The starting design is an antibody Fv set against a largely helical face of the ArnR1-like winged helix-turn-helix domain-containing protein from Clostridium homopropionicum.

Target: MVTELFLNEIYNRISYLAYLYENRTSSINYDKNRISVFNFNLLIKKGYIEVYEDNENKLVTITEKGIEFILSHIEDFKKVS

Starting design: VH: QVQLVQSGAEVKKPGSSVKVSCKASGGSIDNLLISWVRQAPGQGLEWMGWIYPFFDATNYAQKFQGRVIITADESSNTAYMELNSLKSEDTAVYYCAKGILYRLSPSRVAFSFALDIWGQGTMVTVSS VL: DIVLTQTPLSLPVSLGDQASISCRSSQSFQDSNGISSGHWYLQKPGQSPKLLIYKVSDRFSGVPDRFSGSGSGTDFTLKISRVEAEDLGVYFCSQTTELLYVTFGAGTKLELK

Here is the predicted structure of the unmutated complex.
Amino acid sequence: MVTELFLNEIYNRISYLAYLYENRTSSINYDKNRISVFNFNLLIKKGYIEVYEDNENKLVTITEKGIEFILSHIEDFKKVS
Amino acid sequence: QVQLVQSGAEVKKPGSSVKVSCKASGGSIDNLLISWVRQAPGQGLEWMGWIYPFFDATNYAQKFQGRVIITADESSNTAYMELNSLKSEDTAVYYCAKGILYRLSPSRVAFSFALDIWGQGTMVTVSS
Amino acid sequence: DIVLTQTPLSLPVSLGDQASISCRSSQSFQDSNGISSGHWYLQKPGQSPKLLIYKVSDRFSGVPDRFSGSGSGTDFTLKISRVEAEDLGVYFCSQTTELLYVTFGAGTKLELK
Repeated sequence: MVTELFLNEIYNRISYLAYLYENRTSSINYDKNRISVFNFNLLIKKGYIEVYEDNENKLVTITEKGIEFILSHIEDFKKVS
Repeated sequence: QVQLVQSGAEVKKPGSSVKVSCKASGGSIDNLLISWVRQAPGQGLEWMGWIYPFFDATNYAQKFQGRVIITADESSNTAYMELNSLKSEDTAVYYCAKGILYRLSPSRVAFSFALDIWGQGTMVTVSS
Repeated sequence: DIVLTQTPLSLPVSLGDQASISCRSSQSFQDSNGISSGHWYLQKPGQSPKLLIYKVSDRFSGVPDRFSGSGSGTDFTLKISRVEAEDLGVYFCSQTTELLYVTFGAGTKLELK
């Protein structure tokens, strides 16, 4: 697969996961302005996030796999810039 | 702590292919950017490409486009590099290495990486 | 295509000497609006390379503070304030462009006189 055409999609996926990590103690609703539906569903499929739907809410939680990714591989996000 | 262990040395004839394995332990390969870098005898380092299973993505250096295939098997926690149409110039030690990602700028969302954990290397000899 | 020119290719030293290795890129890197960044690796005989410096000047975990990196534009430099026996080997500079390209210099062999 040619990956250079999708750099921005890679960056948005990483940034969204970092956002959920930084706010992991808060209730977070899905926000399509922060991540595309495609990237959102891929993170669910890969097991990086979980979604709980409760009548009027679509709540998003980072998983242990997602936390491990952020802590092990994206050093700058550990510092909360 | 992530470790990368590679398959053993290989001797190949010109025109054949080689497939080197890189088994990760201490972390899931799903989360790793795995690069392949080679070093011809007495020579420097040459980047070949990477696989990033987090994104289901591969990227190849232009020199190797069309000859190299980098894959990952999540169930065995192993990455692979296959190099086709071997020539004597392909004789080298082949390394896998893990990326450590970092943000390039506080004002723009962009990332790059350095190679922080390296496998032990696999000697591939191509002789006629 | 990015080319890294590393100088010198061989650097004989005595233990305790200050050492300096230069890397020049054919294409500028920009650390403030960055699309690329520079790194340094050490490879000892019979071993895999090890990361010393990334993002031009940041020491990787466990790297002694006698190693320092600096640079801007097309040039970046590795300095060793006092060479120790464990520092001997081949030093490679590297430049990465986002997630797209990785280039290495030819290497500098740091060796005893």

CDR-H2 rests heavy F54 among the target's R13, L17, L43, Y48 and F69, while CDR-H1 meets Y48 and K65. CDR-H3 runs from H73 and E75 across to Y11, and CDR-L3 covers L7.

Binder residues are labelled heavy or light, and unlabelled residues are the target's. Numbering is sequential along each chain. Every structure and binding effect here comes from a prediction model, not a laboratory test. Each design mutates the best so far, called the incumbent.

## Design 1

Heavy L101G + light L100G removes two leucine side chains. Heavy L101 touches H73 and I74 and hydrogen-bonds backbone to backbone with H73 and E75; light L100 contacts L7. The takeaway: predicted binding deteriorates sharply. The model cannot place this variant reliably. Glycine probably sacrifices packing and loosens both loops.

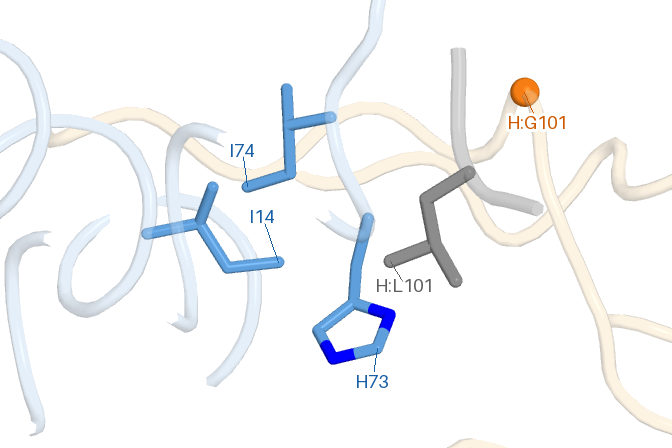
Heavy L101G, overlaid on the earlier pose near I14, H73 and I74, with the old side chain gray, the new orange and target residues blue. Dashes in these pictures mark polar contacts in a single prediction; the text follows the consensus of the predictions, so the two can differ.

## Design 2

In heavy N31D + Y102F, the asparagine hydrogen-bonds to Y48 and H73 and touches F69, while the tyrosine grazes D76. Predicted binding strength persists, and the incumbent stays. Heavy D31 keeps Y48 and F69 but finds no salt bridge, and heavy F102 remains peripheral, which may explain the tie.

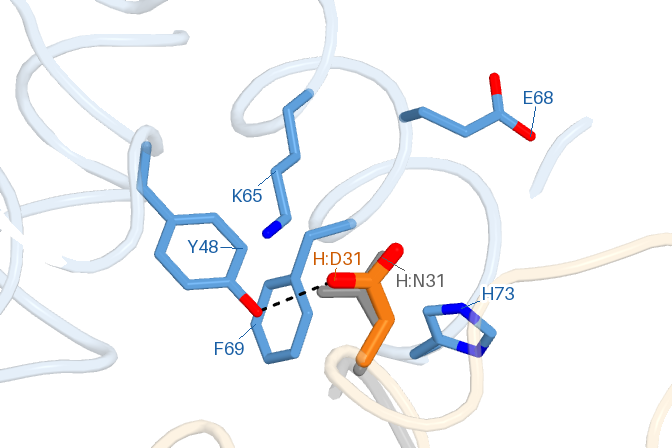
Heavy N31D with Y48, K65 and F69.

## Design 3

Heavy L101M + R103P + light E98G changes the leucine on H73 and I74, an arginine skimming D76 and F77, and a glutamate contacting L7 and Y11. The variant is predicted to perform on par with the incumbent and is set aside. Methionine preserves leucine's contacts. Heavy P103 meets D76 and heavy R108 gains salt bridges, perhaps offsetting light G98's lost packing.

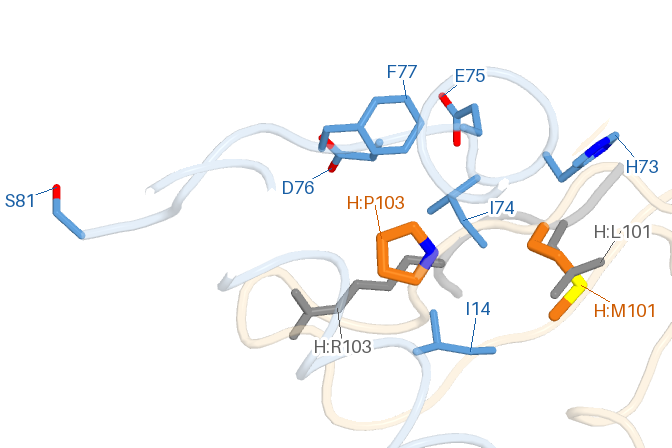
Heavy L101M + R103P with H73, I74 and D76.

## Design 4

Heavy R103M + V109P + light L100R replaces the arginine near D76, a valine brushing Y11 and S15, and the leucine on L7. Here modelled binding improves, making this the incumbent. Light R100 keeps L7, salt-bridges to E4 and hydrogen-bonds to V2's backbone. Arginine seems apt, with a greasy stem and a charged tip. Heavy M103 on D76 and heavy P109 on Y11 may also contribute.

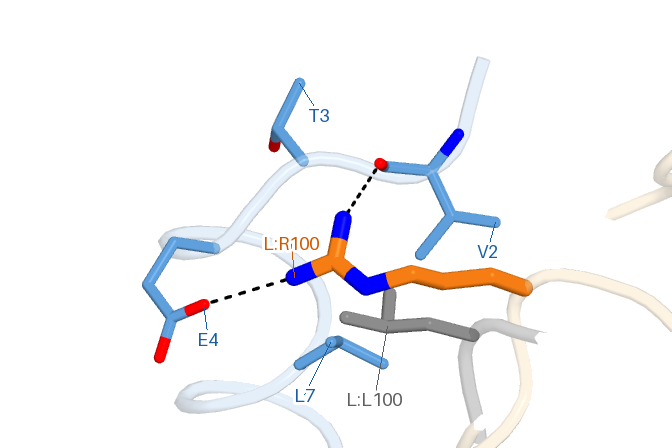
Light L100R with V2, E4 and L7.

## Design 5

Heavy G27Q + N31E + F55Y + Y102N alters a glycine near E68, the asparagine bonded to Y48 and E68, a phenylalanine on F6, I10, R13 and I14, and a tyrosine skirting E75 and D76. Computed binding strength shrinks drastically. No dependable pose emerges, so the cause is unclear, though a glutamate near E68 could be repelled.

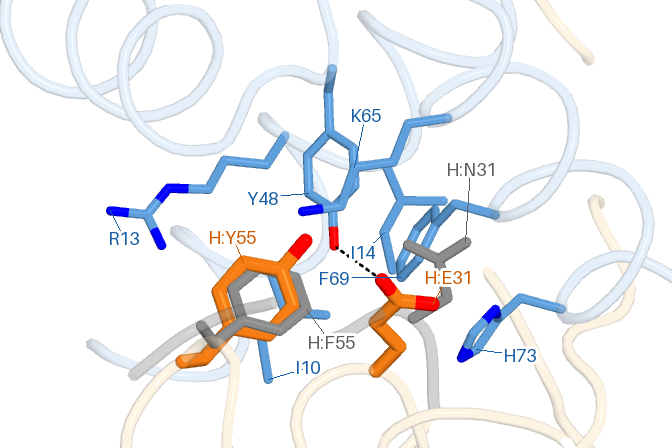
Heavy F55Y + N31E with I10, R13 and Y48.

## Design 6

Heavy F54Y + F55I + K98I + light R100I changes both phenylalanines beside R13, a lysine bonded to H73, and the arginine paired with E4. The variant is predicted to do worse than the incumbent. Heavy Y54 keeps its pocket, but heavy I55 covers less, and the other isoleucines give up the H73 and E4 bonds. Those losses plausibly add up.

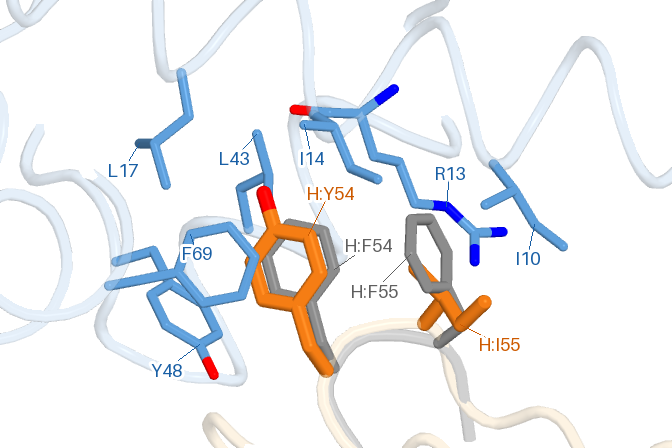
Heavy F54Y + F55I with R13, L17 and F69.

## Design 7

Heavy D30S + P53L + F55N + F111Y replaces the aspartate paired with K65, a proline whose backbone bonds to K46, the phenylalanine over F6, I10, R13 and I14, and another on Y11 and I14. The upshot: predicted binding improves, and all four mutations carry forward. Heavy N55 hydrogen-bonds to R13 while retaining F6 and I10, suggesting that a small polar group suits this spot. Heavy S30 loses the salt bridge; heavy L53 and Y111 keep the old contacts.

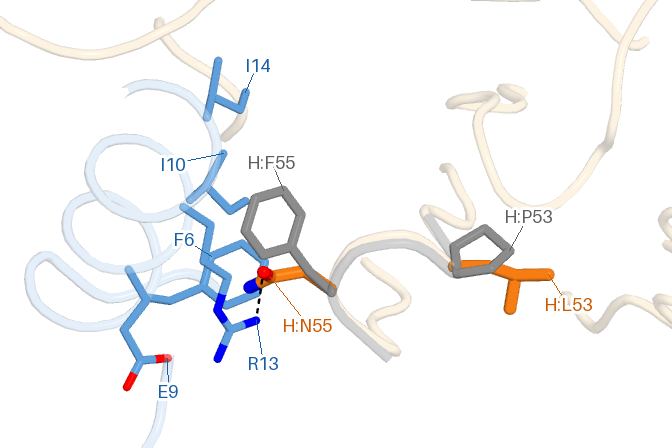
Heavy F55N + P53L with F6, I10 and R13.

## Design 8

Heavy Y52F + N55F + light R100P mutates a tyrosine on I10, the asparagine bonded to R13, and the arginine spanning V2, E4 and L7. Expected binding strength falls steeply. Heavy F52 moves onto F69, heavy F55 loses the R13 hydrogen bond, and light P100 only grazes T3. Dropping both polar links is a likely cause.

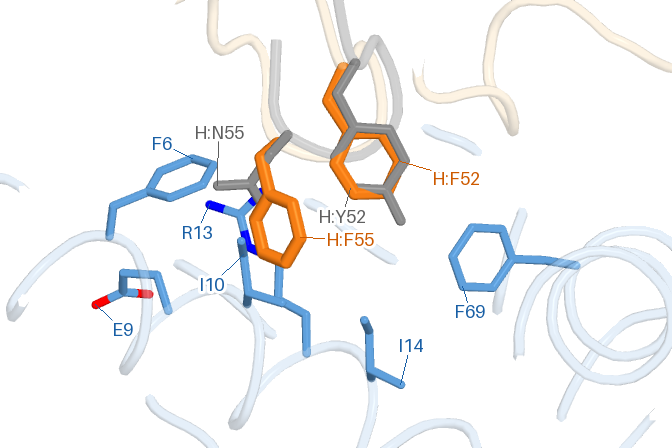
Heavy N55F + Y52F with I10, R13 and F69.

## Design 9

Heavy L101N + P109L + A110V changes the leucine that touches I74 and pairs with the target's backbone, plus two residues by Y11. In the model, it trails the incumbent. The pose shifts, and although heavy L109 reaches I14, heavy N101 loses its backbone bonds and heavy V110 makes no lasting contact. That backbone pairing may need a hydrophobic side chain to seat it.

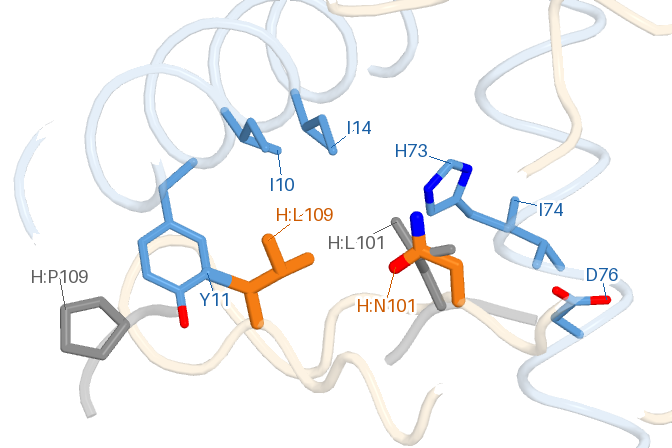
Heavy L101N + P109L with Y11, H73 and I74.

## Design 10

Heavy N55I + L101M + Y111W + light K55N replaces the partners of R13, I74, Y11 and E75, respectively. The takeaway: computed binding deteriorates. Heavy M101 holds its place and heavy W111 adds I10 and I74, but the R13 hydrogen bond and E75 salt bridge vanish. Extra packing apparently cannot compensate.

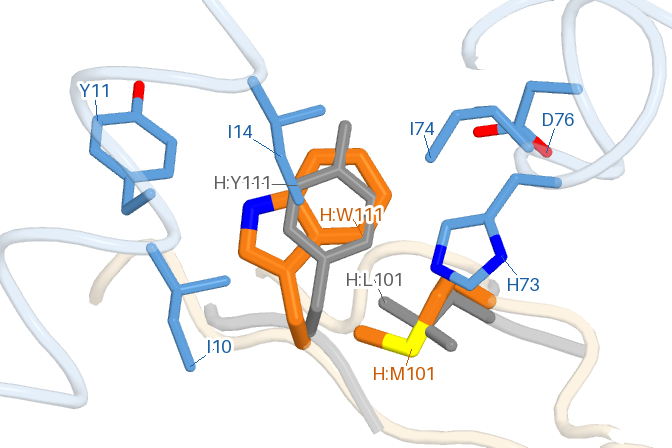
Heavy Y111W + L101M with Y11, I14 and I74.

## Design 11

Heavy F54M + N55Y + N59F alters the pocket phenylalanine, the asparagine at R13, and another asparagine on V2. Predicted binding strength shrinks greatly. Heavy Y55 makes hydrogen bonds and heavy F59 adds M1, yet heavy M54 loses I14, L17 and L43. An underfilled pocket may outweigh those gains.

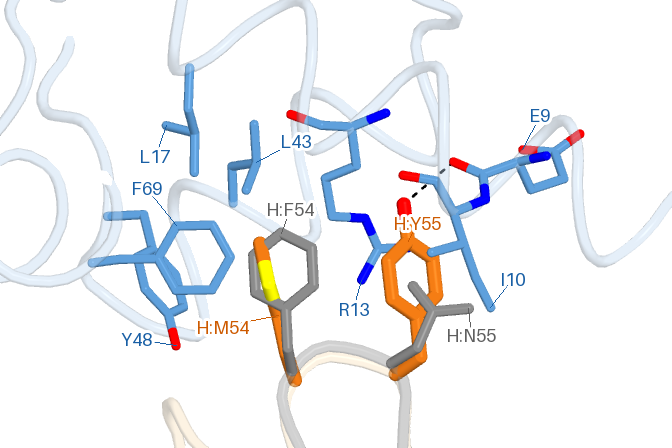
Heavy F54M + N55Y with R13, L17 and L43.

## Design 12

Heavy A57G + I100L changes an alanine on F6 and an isoleucine on E75. The variant is predicted to outperform the incumbent and replaces it. Heavy G57 scarcely reaches F6, while heavy L100 extends to K78. Leucine's shape may fit better, though these small contact changes explain little.

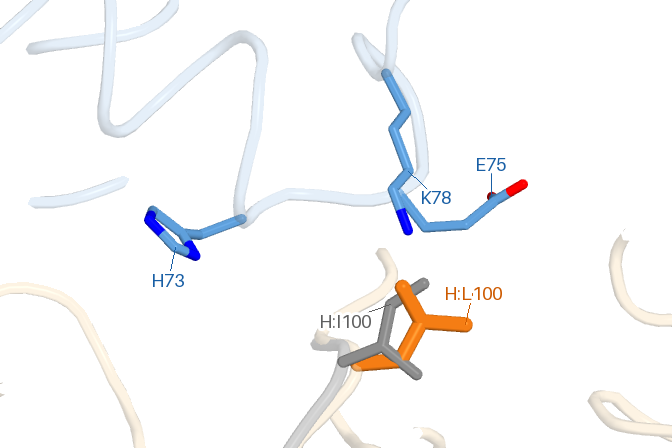
Heavy I100L with H73, E75 and K78.

## Design 13

Heavy N31D + L32I + Y52F mutates the asparagine bonded to Y48, a leucine brushing H73, and the tyrosine on I10 and F69. Here predicted binding improves, giving a new incumbent. Heavy D31 keeps Y48 and salt-bridges to K65, heavy I32 settles against H73, and heavy F52 retains its contacts. That bridge was absent in design 2, perhaps because heavy D30 then occupied K65.

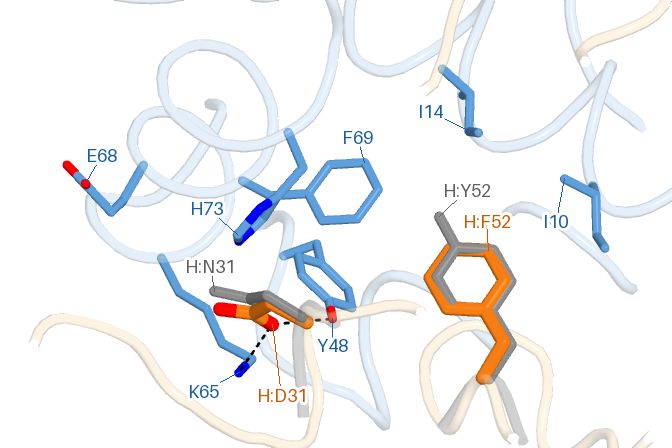
Heavy N31D + Y52F with Y48, K65 and F69.

## Design 14

Heavy F52S + F54L + G57A + light F60K replaces the ring on I10 and F69, the pocket ring, the glycine near F6, and a residue without regular target contact. Modelled binding strength drops sharply. Heavy A57 regains F6, but heavy S52 disengages, heavy L54 keeps only F69, and CDR-H1 loses its K65 bonds. The smaller side chains probably leave the hydrophobic center unfilled.

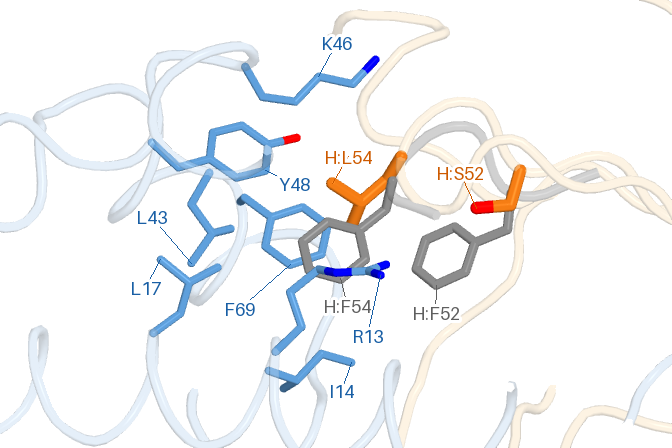
Heavy F54L + F52S with L17, L43 and F69.

## Design 15

Heavy D31T + L101V changes the aspartate linking Y48 and K65 and the leucine on I74. The variant is expected to fare worse than the incumbent. Heavy T31 still touches both partners but bonds to neither, and heavy V101 loses I74 and the backbone pairing. These short, branched side chains seem poor substitutes.

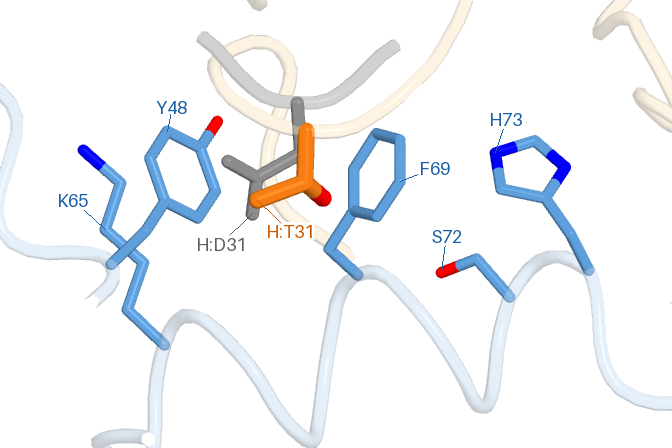
Heavy D31T with Y48, K65 and F69.

## Design 16

Heavy D31W + W50I + P109M replaces that same aspartate, a tryptophan on V2 and F6, and the proline on Y11. The upshot: predicted binding deteriorates severely. Heavy W31 spreads widely but forfeits the salt bridge, heavy I50 falls out of contact, and heavy M109 stays on Y11. Lost charge pairing and aromatic packing could both be responsible.

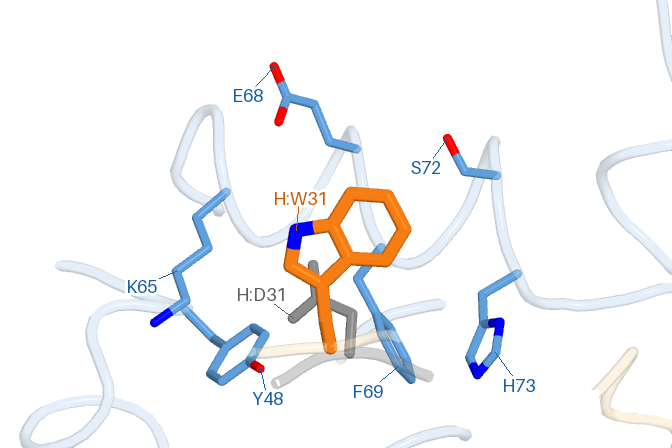
Heavy D31W with Y48, K65 and E68.

## Design 17

Heavy S30D + D31N + I32Y + light R100L changes both partners of K65, the isoleucine on H73, and the arginine at E4. Computed binding strength shrinks. Heavy D30 takes over the K65 bridge, heavy N31 keeps Y48 and heavy Y32 keeps H73. Light L100 touches V2 and L7 but cannot pair with E4, plausibly the costliest loss.

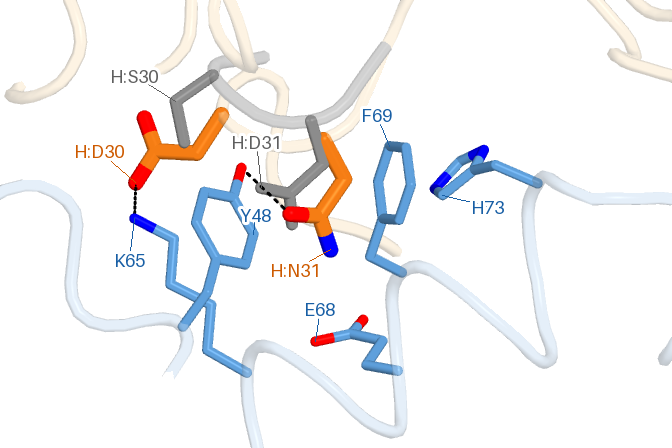
Heavy D31N + S30D with Y48, K65 and H73.

## The best design

Design 13 finishes on top, with a confidently modelled interface and far better predicted binding than the start. It carries heavy D30S + N31D + L32I + Y52F + P53L + F55N + A57G + I100L + R103M + V109P + F111Y and light L100R.

Final design: VH: QVQLVQSGAEVKKPGSSVKVSCKASGGSISDILISWVRQAPGQGLEWMGWIFLFNDGTNYAQKFQGRVIITADESSNTAYMELNSLKSEDTAVYYCAKGLLYMLSPSRPAYSFALDIWGQGTMVTVSS VL: DIVLTQTPLSLPVSLGDQASISCRSSQSFQDSNGISSGHWYLQKPGQSPKLLIYKVSDRFSGVPDRFSGSGSGTDFTLKISRVEAEDLGVYFCSQTTELRYVTFGAGTKLELK

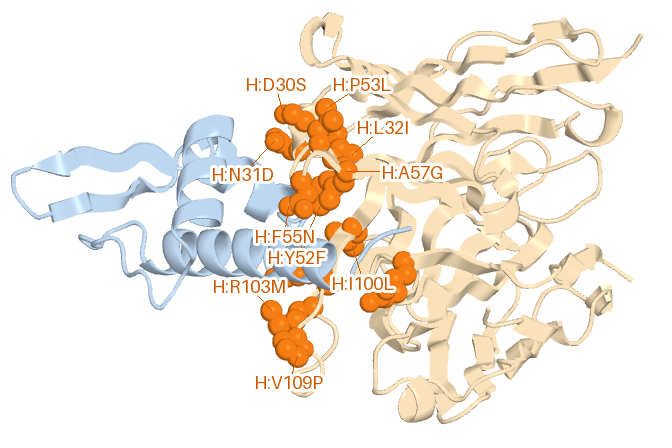
The whole final complex, target pale blue and binder pale orange, with side chains that differ from the start as orange spheres.

## What this target wants

Mutations always came in groups, so preferences at single positions are inferences. The predictions favor an aromatic center: heavy F54 in the pocket lined by I14, L17, L43, Y48 and F69, flanked by heavy F52 and W50. They also favor leucine, or possibly methionine, at heavy 101 to support backbone pairing with H73 and E75, and heavy P109 and Y111 against Y11.

Around that center, they favor matched polar partners: heavy D31 for K65 and Y48, heavy N55 for R13, heavy K98 for H73, light R100 for E4 and light K55 for E75. They disfavor shrinking the central rings, putting glycine, asparagine or valine at heavy 101, and trading the polar partners for hydrophobic bulk, even when it touches more of the target.